# Fitting a nanobody to a Devosia response regulatory domain

How does a binder cover greasy side chains without stranding the charged groups beside them? This site on a response regulatory domain-containing protein from an unclassified Devosia posed that problem, mixing hydrophobic patches, exposed backbone and acidic residues.

Target sequence: MTTLAGKHILVLEDEYLLAMEVVDALEELGAVVVGPAHRIDVALGLLDGSRMDAALLDVNIGGLPSTPVAKRLQDLGIPIVYATGYGVQADVAPGSAIIDKPYTLEQMSAALFTAINGR

Starting nanobody: QVQLQESGGGLVQAGGSLKLSCTASGLSIEYYGMGWFRQIARKKREFVASITPDLGITNYLDSVKGRFIISRDDAKNTLYLQMNSLKPEDTAVYYCAASFNFSPRIREEKVNYWGQGTQVTVSS

Predicted complex (target, then binder):
């Protein structure tokens, strides 16, 4: 049963191998992945050109906070699931979910499903 | 409105070289996966090469690897394909492609924007 079928999900993650695992899992669930972006400027550029149902954002990208992307998503009313590293406190947008790295693909997909559906 | 316009195709003798260009309007290629596909007469369109926006990861069809070089000039909003050591088998219409789903490479079914195509003909 596909829980994310047809949903456009932005993925911002600077670790290439993790990004590929995330893409594979989301596509298995029927999602349309936007990206994955490995830089903040690429994520921002994709937001200008694509429709989004949700985003999975790493809190830090290459040592920089992903805050500019989160701000744009919040302004557009697009729900955010944040992924945080061990010991990192995140400044999150209201109504956002947080998952801790390392996370399971089930944790990720459940958080995205909940964020999209408001549950 | 997004448009991708190829140029640089033509007739060339086997062993020769051509450089294709694809200039985009309505889209900043620096944020997208870019690639080349080709359609050989009476065959399905096939992947030739792609390059990702942020890490610059390239992928090539095995039969062109070492002969073709994909590159991008984001300031000029232009994608290139340098084609060396051309063979009659490379004769095809070559299409520029852009996709927001681009890792590890662009897949034909995920292409968001296609160019009009440019003919490359390699004579014996």
């Amino acid at each position: 049963m596909t829980t994310l079928a047809g949903k456009h999900i932005l993925v911002l993650e600077d670790e290439y191998l993790l990004a590929m695992e995330v893409v594979d899992a989301l596509e298995e669930l029927g999602a349309v992945v936007v990206g994955p972006a490995h830089r903040i400027d690429v994520a921002l550029g994709l937001l200008d050109g694509s429709r989004m149902d949700a985003a999975l954002l790493d809190v830090n990208i290459g040592g920089l906070p992903s805050t500019p992307v989160a701000k744009r998503l919040q302004d557009l009313g697009i729900p955010i699931v944040y992924a945080t590293g061990y010991g990192v406190q995140a400044d999150v947008a209201p109504g956002s979910a947080i998952i801790d790295k390392p996370y399971t693909l089930e944790q990720m997909s459940a958080a995205l499903f909940t964020a999209i559906n408001g549950r | 409105q997004v448009q991708l316009q190829e140029s640089g195709g033509g007739l060339v003798q086997a062993g020769g070289s051509l450089k294709l260009s694809c200039t985009a309007s309505g889209l900043s290629i620096e944020y997208y996966g870019m690639g080349w596909f080709r359609q050989i007469a009476r065959k399905k369109r096939e992947f030739v090469a792609s390059i990702t926006p942020d890490l610059g990861i390239t992928n090539y069809l095995d039969s062109v690897k070492g002969r073709f070089i994909i590159s991008r000039d984001d300031a000029k909003n232009t994608l290139y394909l340098q084609m060396n050591s051309l063979k009659p088998e490379d004769t095809a219409v070559y299409y520029c492609a852009a996709s927001f789903n681009f890792s590890p490479r662009i897949r034909e079914e995920k292409v968001n924007y296609w160019g009009q195509g440019t003919q490359v003909t390699v004579s014996s």

Every structure and binding effect described here was computed, and none was measured. Residues are numbered sequentially along each chain, not by an antibody scheme. In each round, a script edited the parent, meaning the best nanobody so far. Residues belong to the nanobody unless labelled as the target's.

## The loops around target G35 to R39

Round 1 combined Y31->M, L55->R and S103->L. Y31 had rested against target D41, V42 and G45, L55 against target H38, and S103 against target M20 and P36. The modelled interface deteriorated sharply. No reliable pose emerged, leaving no contacts to explain why.

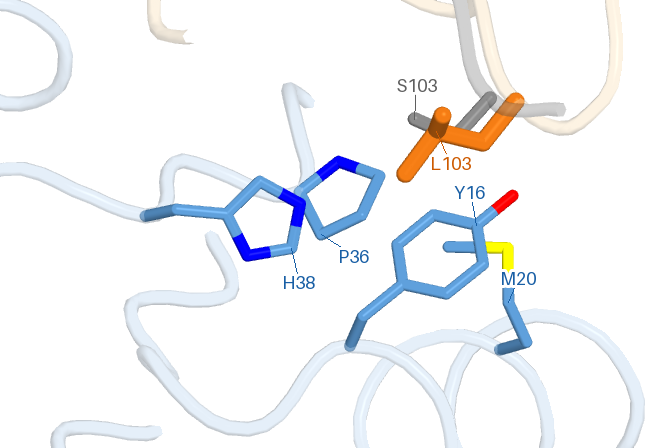
S103->L laid onto the parent's pose near target M20 and P36, with the old side chain gray, the new one orange and target residues blue. The close-ups each come from a single predicted structure, whose polar contacts are dashed; the text follows the consensus of the predictions, so the two can differ.

Round 2 made D54->E, F100->R, S103->R and K110->L. D54 had contacted target H38, R39 and V42; F100, target V32, V34 and G35; and S103, target M20 and P36. K110 had grazed target E27. Predicted affinity increased greatly, and this became the parent. R103 formed salt bridges with target D24 and E27, R100 hydrogen-bonded to the backbone of target L46, and E54 reached target A37 while bonding to the backbone of target H38 and R39. L110 only brushed target V32. Pairing arginine with the acidic helix probably helped, though no edit was isolated.

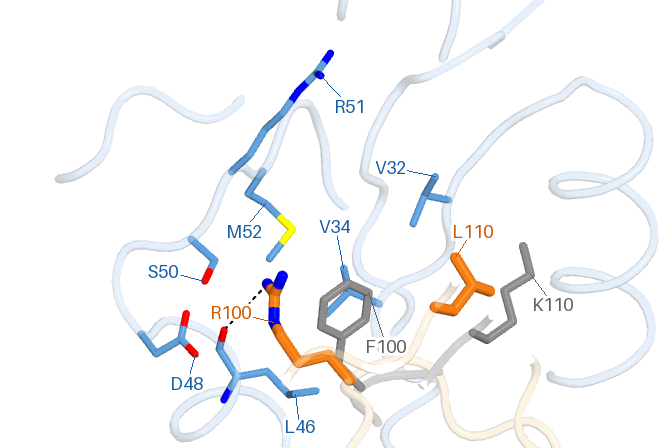
F100->R and K110->L with target V32, V34, L46 and D48.

Round 3 tried E54->D, F102->N and I106->F. E54 had lain along target A37 to R39 and V42, F102 had covered target G35, P36, V42 and L46, and I106 had no lasting contact. The set was predicted to be harmless but no advance, so the parent stayed. N102 kept only target G35, including their backbone hydrogen bond. New salt bridges, from D54 to target R39 and R100 to target D48, may have offset the lost packing.

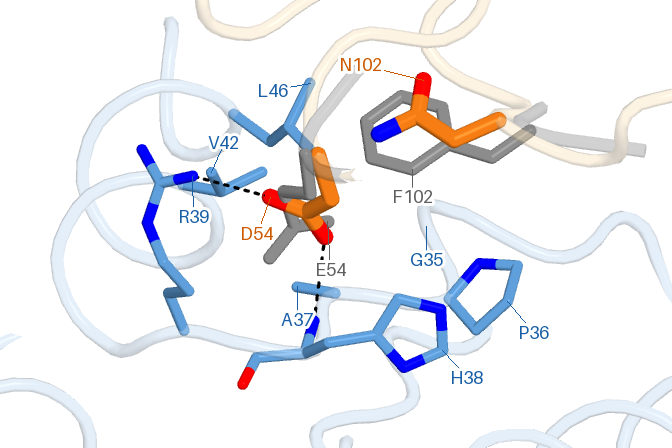
E54->D and F102->N beside target G35, H38 and R39.

Round 4 brought L55->R, N101->G, F102->L and P104->Y. L55 had touched target Y16 and H38, N101 had hydrogen-bonded to target E27 and V33, F102 had covered the patch around target P36, and P104 had skimmed target Y16 and M20. The combination was computed to be highly unfavorable and gave no dependable pose. Glycine may have loosened CDR3, but any of the edits could have contributed.

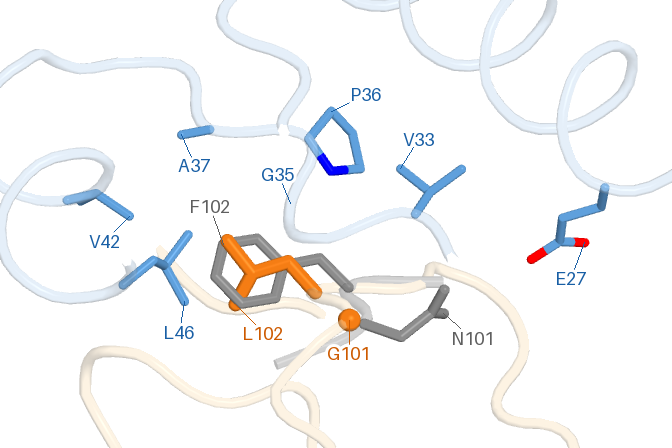
F102->L and N101->G near target E27, V33, G35 and P36.

## CDR2 and the neighboring CDR3 contacts

Round 5 changed CDR2 through E54->S, L55->F and I57->T. E54 had held the backbone of target H38 and R39, while L55 and I57 had leaned on target Y16. These edits were predicted to weaken binding greatly, and the nanobody could not be placed with confidence. Serine was perhaps too short to replace the acid's hydrogen bonds.

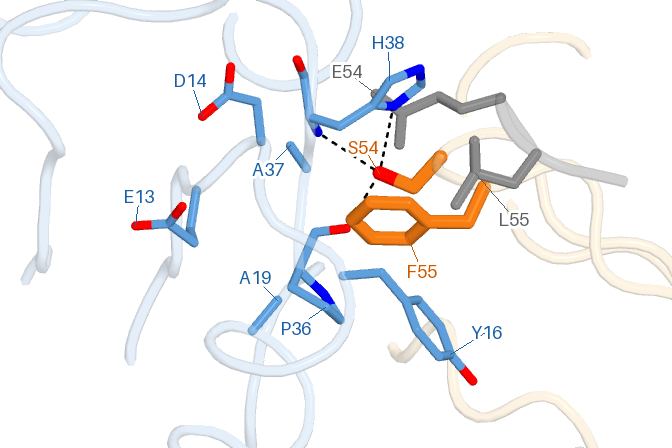
E54->S and L55->F with target Y16, A37 and H38.

In round 6, E54->N, R100->G and F102->P replaced residues bonded to target backbone: E54 at target H38 and R39, the others at target G35. Predicted affinity decreased steeply, with no trustworthy pose. Proline lacks a backbone NH and glycine adds flexibility, so the pairing with target G35 plausibly suffered.

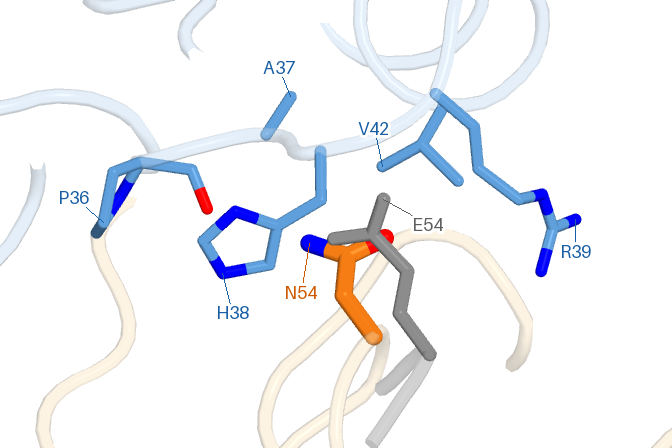
E54->N laid onto the parent's pose near target H38, R39 and V42.

Round 7 introduced L55->Y, F102->E and R103->H. L55 had met target Y16 and H38, F102 the hydrophobic patch, and R103 target M20, V23, D24 and E27. Together they were predicted to be very harmful. Y55 gained a hydrogen bond to the backbone of target D14 and E102 to target H38, but E102 left target V42 and L46, and H103 retained only target V23. The new bonds apparently could not repay the lost salt bridges and packing.

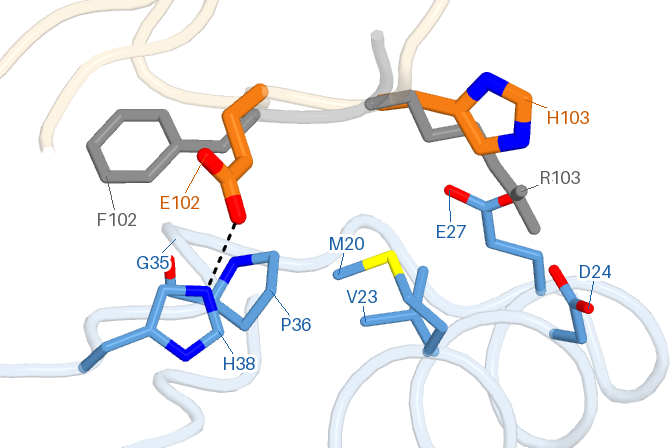
F102->E and R103->H among target V23, D24, E27, P36 and H38.

## The rim and the acidic helix

Round 8 made S28->D, G33->S and I106->M, all at positions without persistent target contact. The modelled interface improved, and the edits were carried forward. The new residues made no steady contact either, so the contacts did not explain the gain.

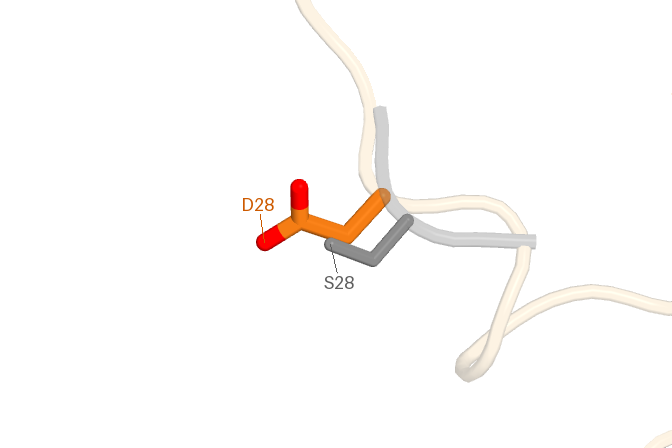
S28->D, with no target residue close enough to draw.

Round 9 combined E54->D, L55->M and R103->V. E54 and L55 had both touched target H38, and R103 had paired with target D24 and E27. A large decrease in predicted affinity followed. D54 formed a salt bridge with target R39 and M55 preserved leucine's contacts, but V103 hardly reached the helix, and N101 lost its bond to target E27. Since D54 had been tolerated in round 3, losing arginine seemed the likelier cause.

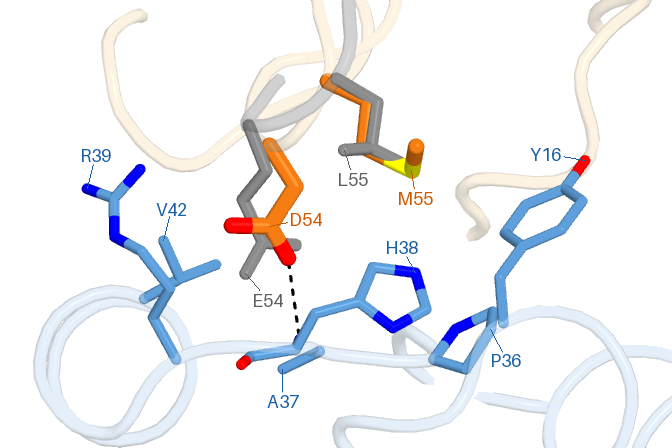
E54->D and L55->M beside target Y16, H38 and R39.

## CDR1 and the surface from target D41 to D48

Round 10 tested Y31->I, F102->W and R107->N. Y31 had lain across target D41, V42 and G45, F102 had filled the adjoining patch, and R107 had formed a salt bridge with target E27. The modelled interface deteriorated badly. W102 added target A37, but I31 shifted to target G45 and L46, N107 lost contact, and E54 stopped packing against target A37 and R39. The missing charge pair, or crowding by tryptophan, may have been responsible.

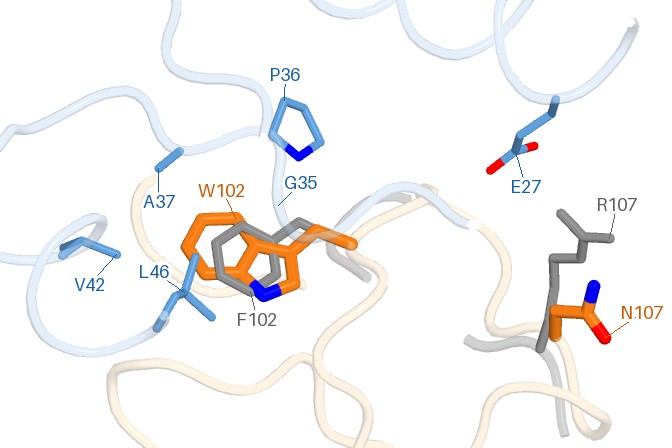
F102->W and R107->N with target E27, P36, A37 and L46.

Round 11 applied Y31->L, E54->V, I57->F and R107->N, at residues whose partners had included target V42, H38, Y16 and E27, respectively. This was computed to be strongly unfavorable. The nanobody adopted a different pose, with V54 against target L17 and L18 and F57 against target T104 and L105. Removing several polar anchors probably left too little to specify the original site.

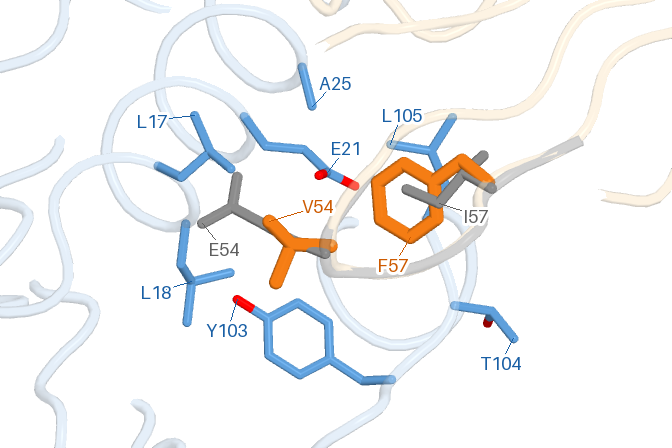
E54->V and I57->F, with the parent laid onto the variant's pose, near target L17, L18, T104 and L105.

Round 12 made Y31->F, Y32->F and L110->M. Y31 had covered target D41, V42 and G45, Y32 had hydrogen-bonded to target D48, and L110 had brushed target V32. Predicted affinity was essentially unchanged, and the parent was retained. F31 kept tyrosine's contacts, F32 lost the hydrogen bond, and M110 remained peripheral. Neither tyrosine hydroxyl appeared essential.

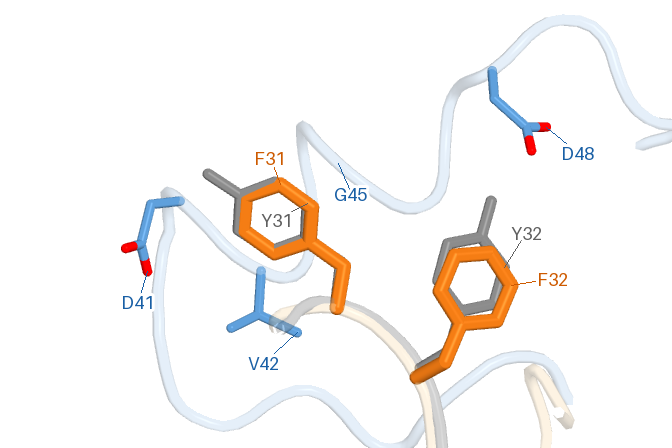
Y31->F and Y32->F facing target D41, V42, G45 and D48.

Round 13 brought Y31->I, Y32->S, L55->F and P104->M. The tyrosines had contacted the stretch from target D41 to D48, L55 had met target Y16 and H38, and P104 had grazed target Y16 and M20. The edits were predicted to weaken binding severely. No convincing pose remained, though comparison with round 12 suggested that the CDR1 rings mattered more than their hydroxyls.

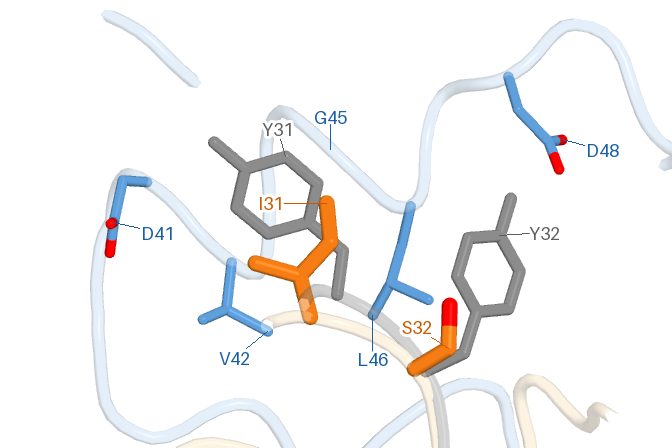
Y31->I and Y32->S laid onto the parent's pose beside target D41, V42, G45 and D48.

Round 14 tried Y32->W, N101->S and L110->F. Y32 had bonded to target D48 and N101 to target E27 and V33, while L110 had sat at the edge of target V32. The set was predicted to be harmful. F110 settled against target E27, but W32 and S101 lost their predecessors' hydrogen bonds. Because round 12 had tolerated losing the Y32 bond, the shortened side chain at 101 was a reasonable suspect.

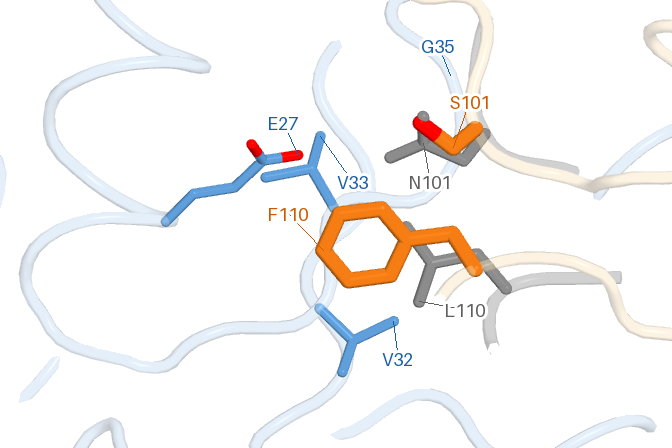
N101->S and L110->F near target E27, V32 and V33.

Round 15 combined Y31->H, E54->G and L110->F. Y31 had touched target D41, V42 and G45, E54 had gripped the loop around target H38, and L110 had skimmed target V32. Predicted affinity decreased markedly. H31 kept only target G45, and G54 scarcely reached target R39. F110's contacts with target E27 and V32 seemingly could not compensate.

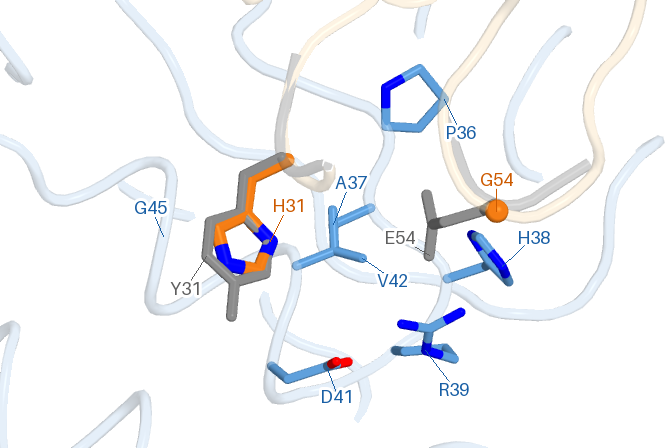
E54->G and Y31->H with target H38, R39, D41 and G45.

## CDR3 over target G35 and P36

Round 16 introduced G56->D, F102->L and E109->S. Only F102 had made steady contact, with target G35, P36, V42 and L46. The edits were predicted to strengthen binding, and the variant became the parent. L102 kept the backbone bond and all those partners except target V42, while Y32 gained target L46 and R100 formed a salt bridge with target D48. D56 and S109 stayed off the target. The smaller leucine may have let its neighbors settle, although its own contribution was not separated.

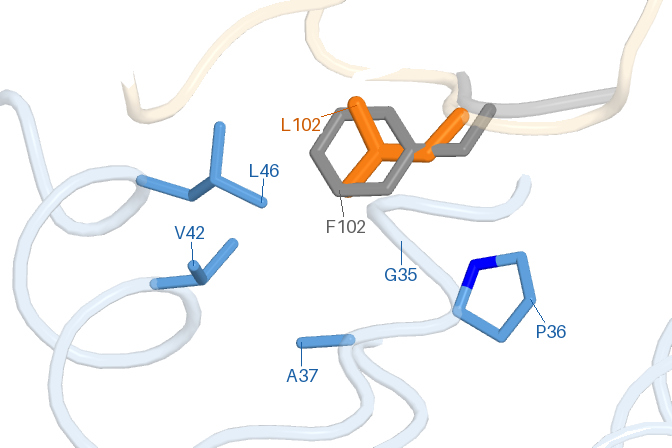
F102->L beside target G35, P36, V42 and L46.

Round 17 made L102->V, R103->G, P104->T and L110->Y. L102 had touched target G35, P36 and L46; R103, target V23, D24 and E27; P104, target M20; and L110, marginally, target V32. The modelled interface deteriorated greatly. Y110 rested on target V32, but V102 kept only target G35, and G103 and T104 lost contact. CDR3 had probably surrendered too much charge pairing and packing.

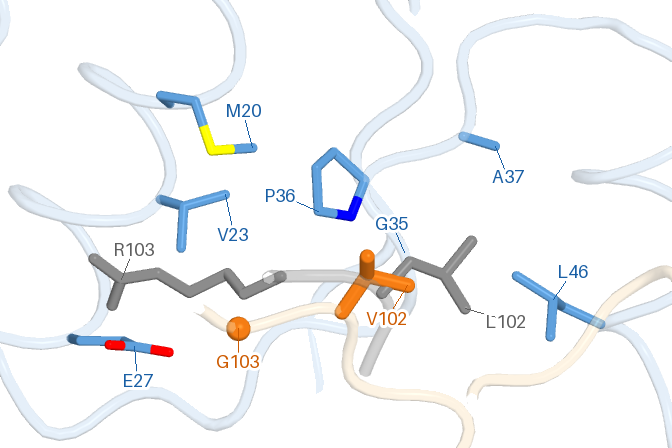
L102->V and R103->G among target V23, E27, G35, P36 and L46.

Round 18 tested S33->N, E54->D, L102->N and M106->R. S33 and M106 had lacked steady partners, while E54 had spanned target A37 to R39 and V42, and L102 target G35, P36 and L46. The result was computed to be very unfavorable. D54 and N102 shed packing, although D54 gained a salt bridge with target R39. N33 and R106 made no lasting contact, and R105 replaced R107 at target E27. Round 3 had tolerated D54 and N102 together, so the other edits or the changed parent probably mattered.

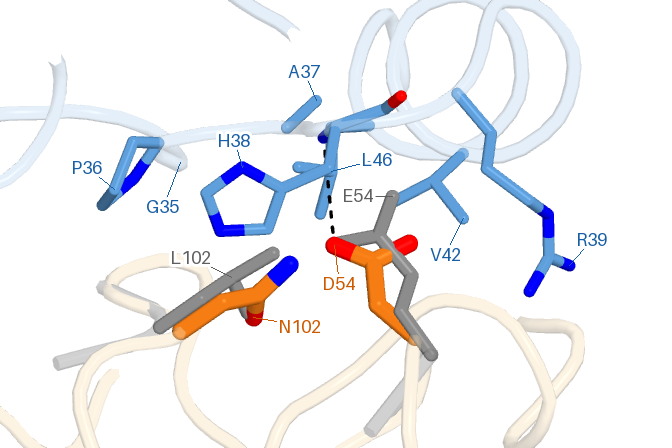
E54->D and L102->N with target G35, P36, H38 and R39.

## What this target wants from a binder

The best design came from round 16, with predicted affinity far above the start. It carried S28->D, G33->S, D54->E, G56->D, F100->R, F102->L, S103->R, I106->M, E109->S and K110->L.

Final nanobody: QVQLQESGGGLVQAGGSLKLSCTASGLDIEYYSMGWFRQIARKKREFVASITPELDITNYLDSVKGRFIISRDDAKNTLYLQMNSLKPEDTAVYYCAASRNLRPRMRESLVNYWGQGTQVTVSS

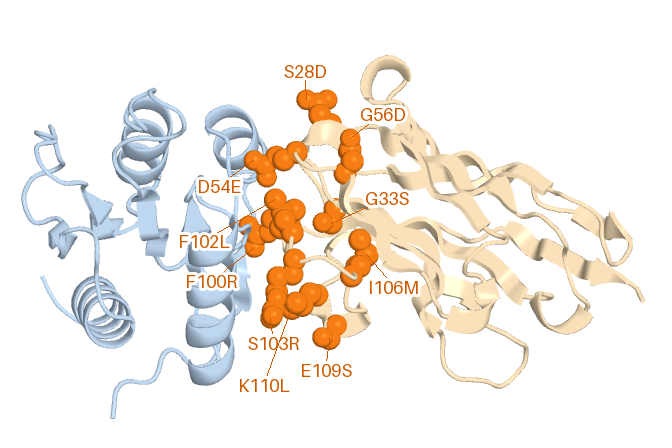
The whole final complex, with the target pale blue, the binder pale orange and side chains that differ from the start as orange spheres.

The predictions favored a CDR3 that paired its backbone with target G35 through positions 100 and 102 and offered arginines to the surrounding acids: R100 to target D48, R103 to target D24 and E27, and R107 to target E27. They also favored a hydrogen-bonding asparagine at 101 and leucine or phenylalanine at 102, although asparagine was tolerated there in one setting. Elsewhere they preferred an acid at 54 against the backbone of target H38 and R39, aliphatic residues at 55 and 57 beside target Y16, and tyrosine or phenylalanine at 31 and 32.

They disfavored designs that removed R103 or R107, lost the acid at 54, put aliphatic residues at 31, or introduced glycine or proline at 100 to 103. Because edits always came in groups, each of these preferences remains an inference from modelled combinations.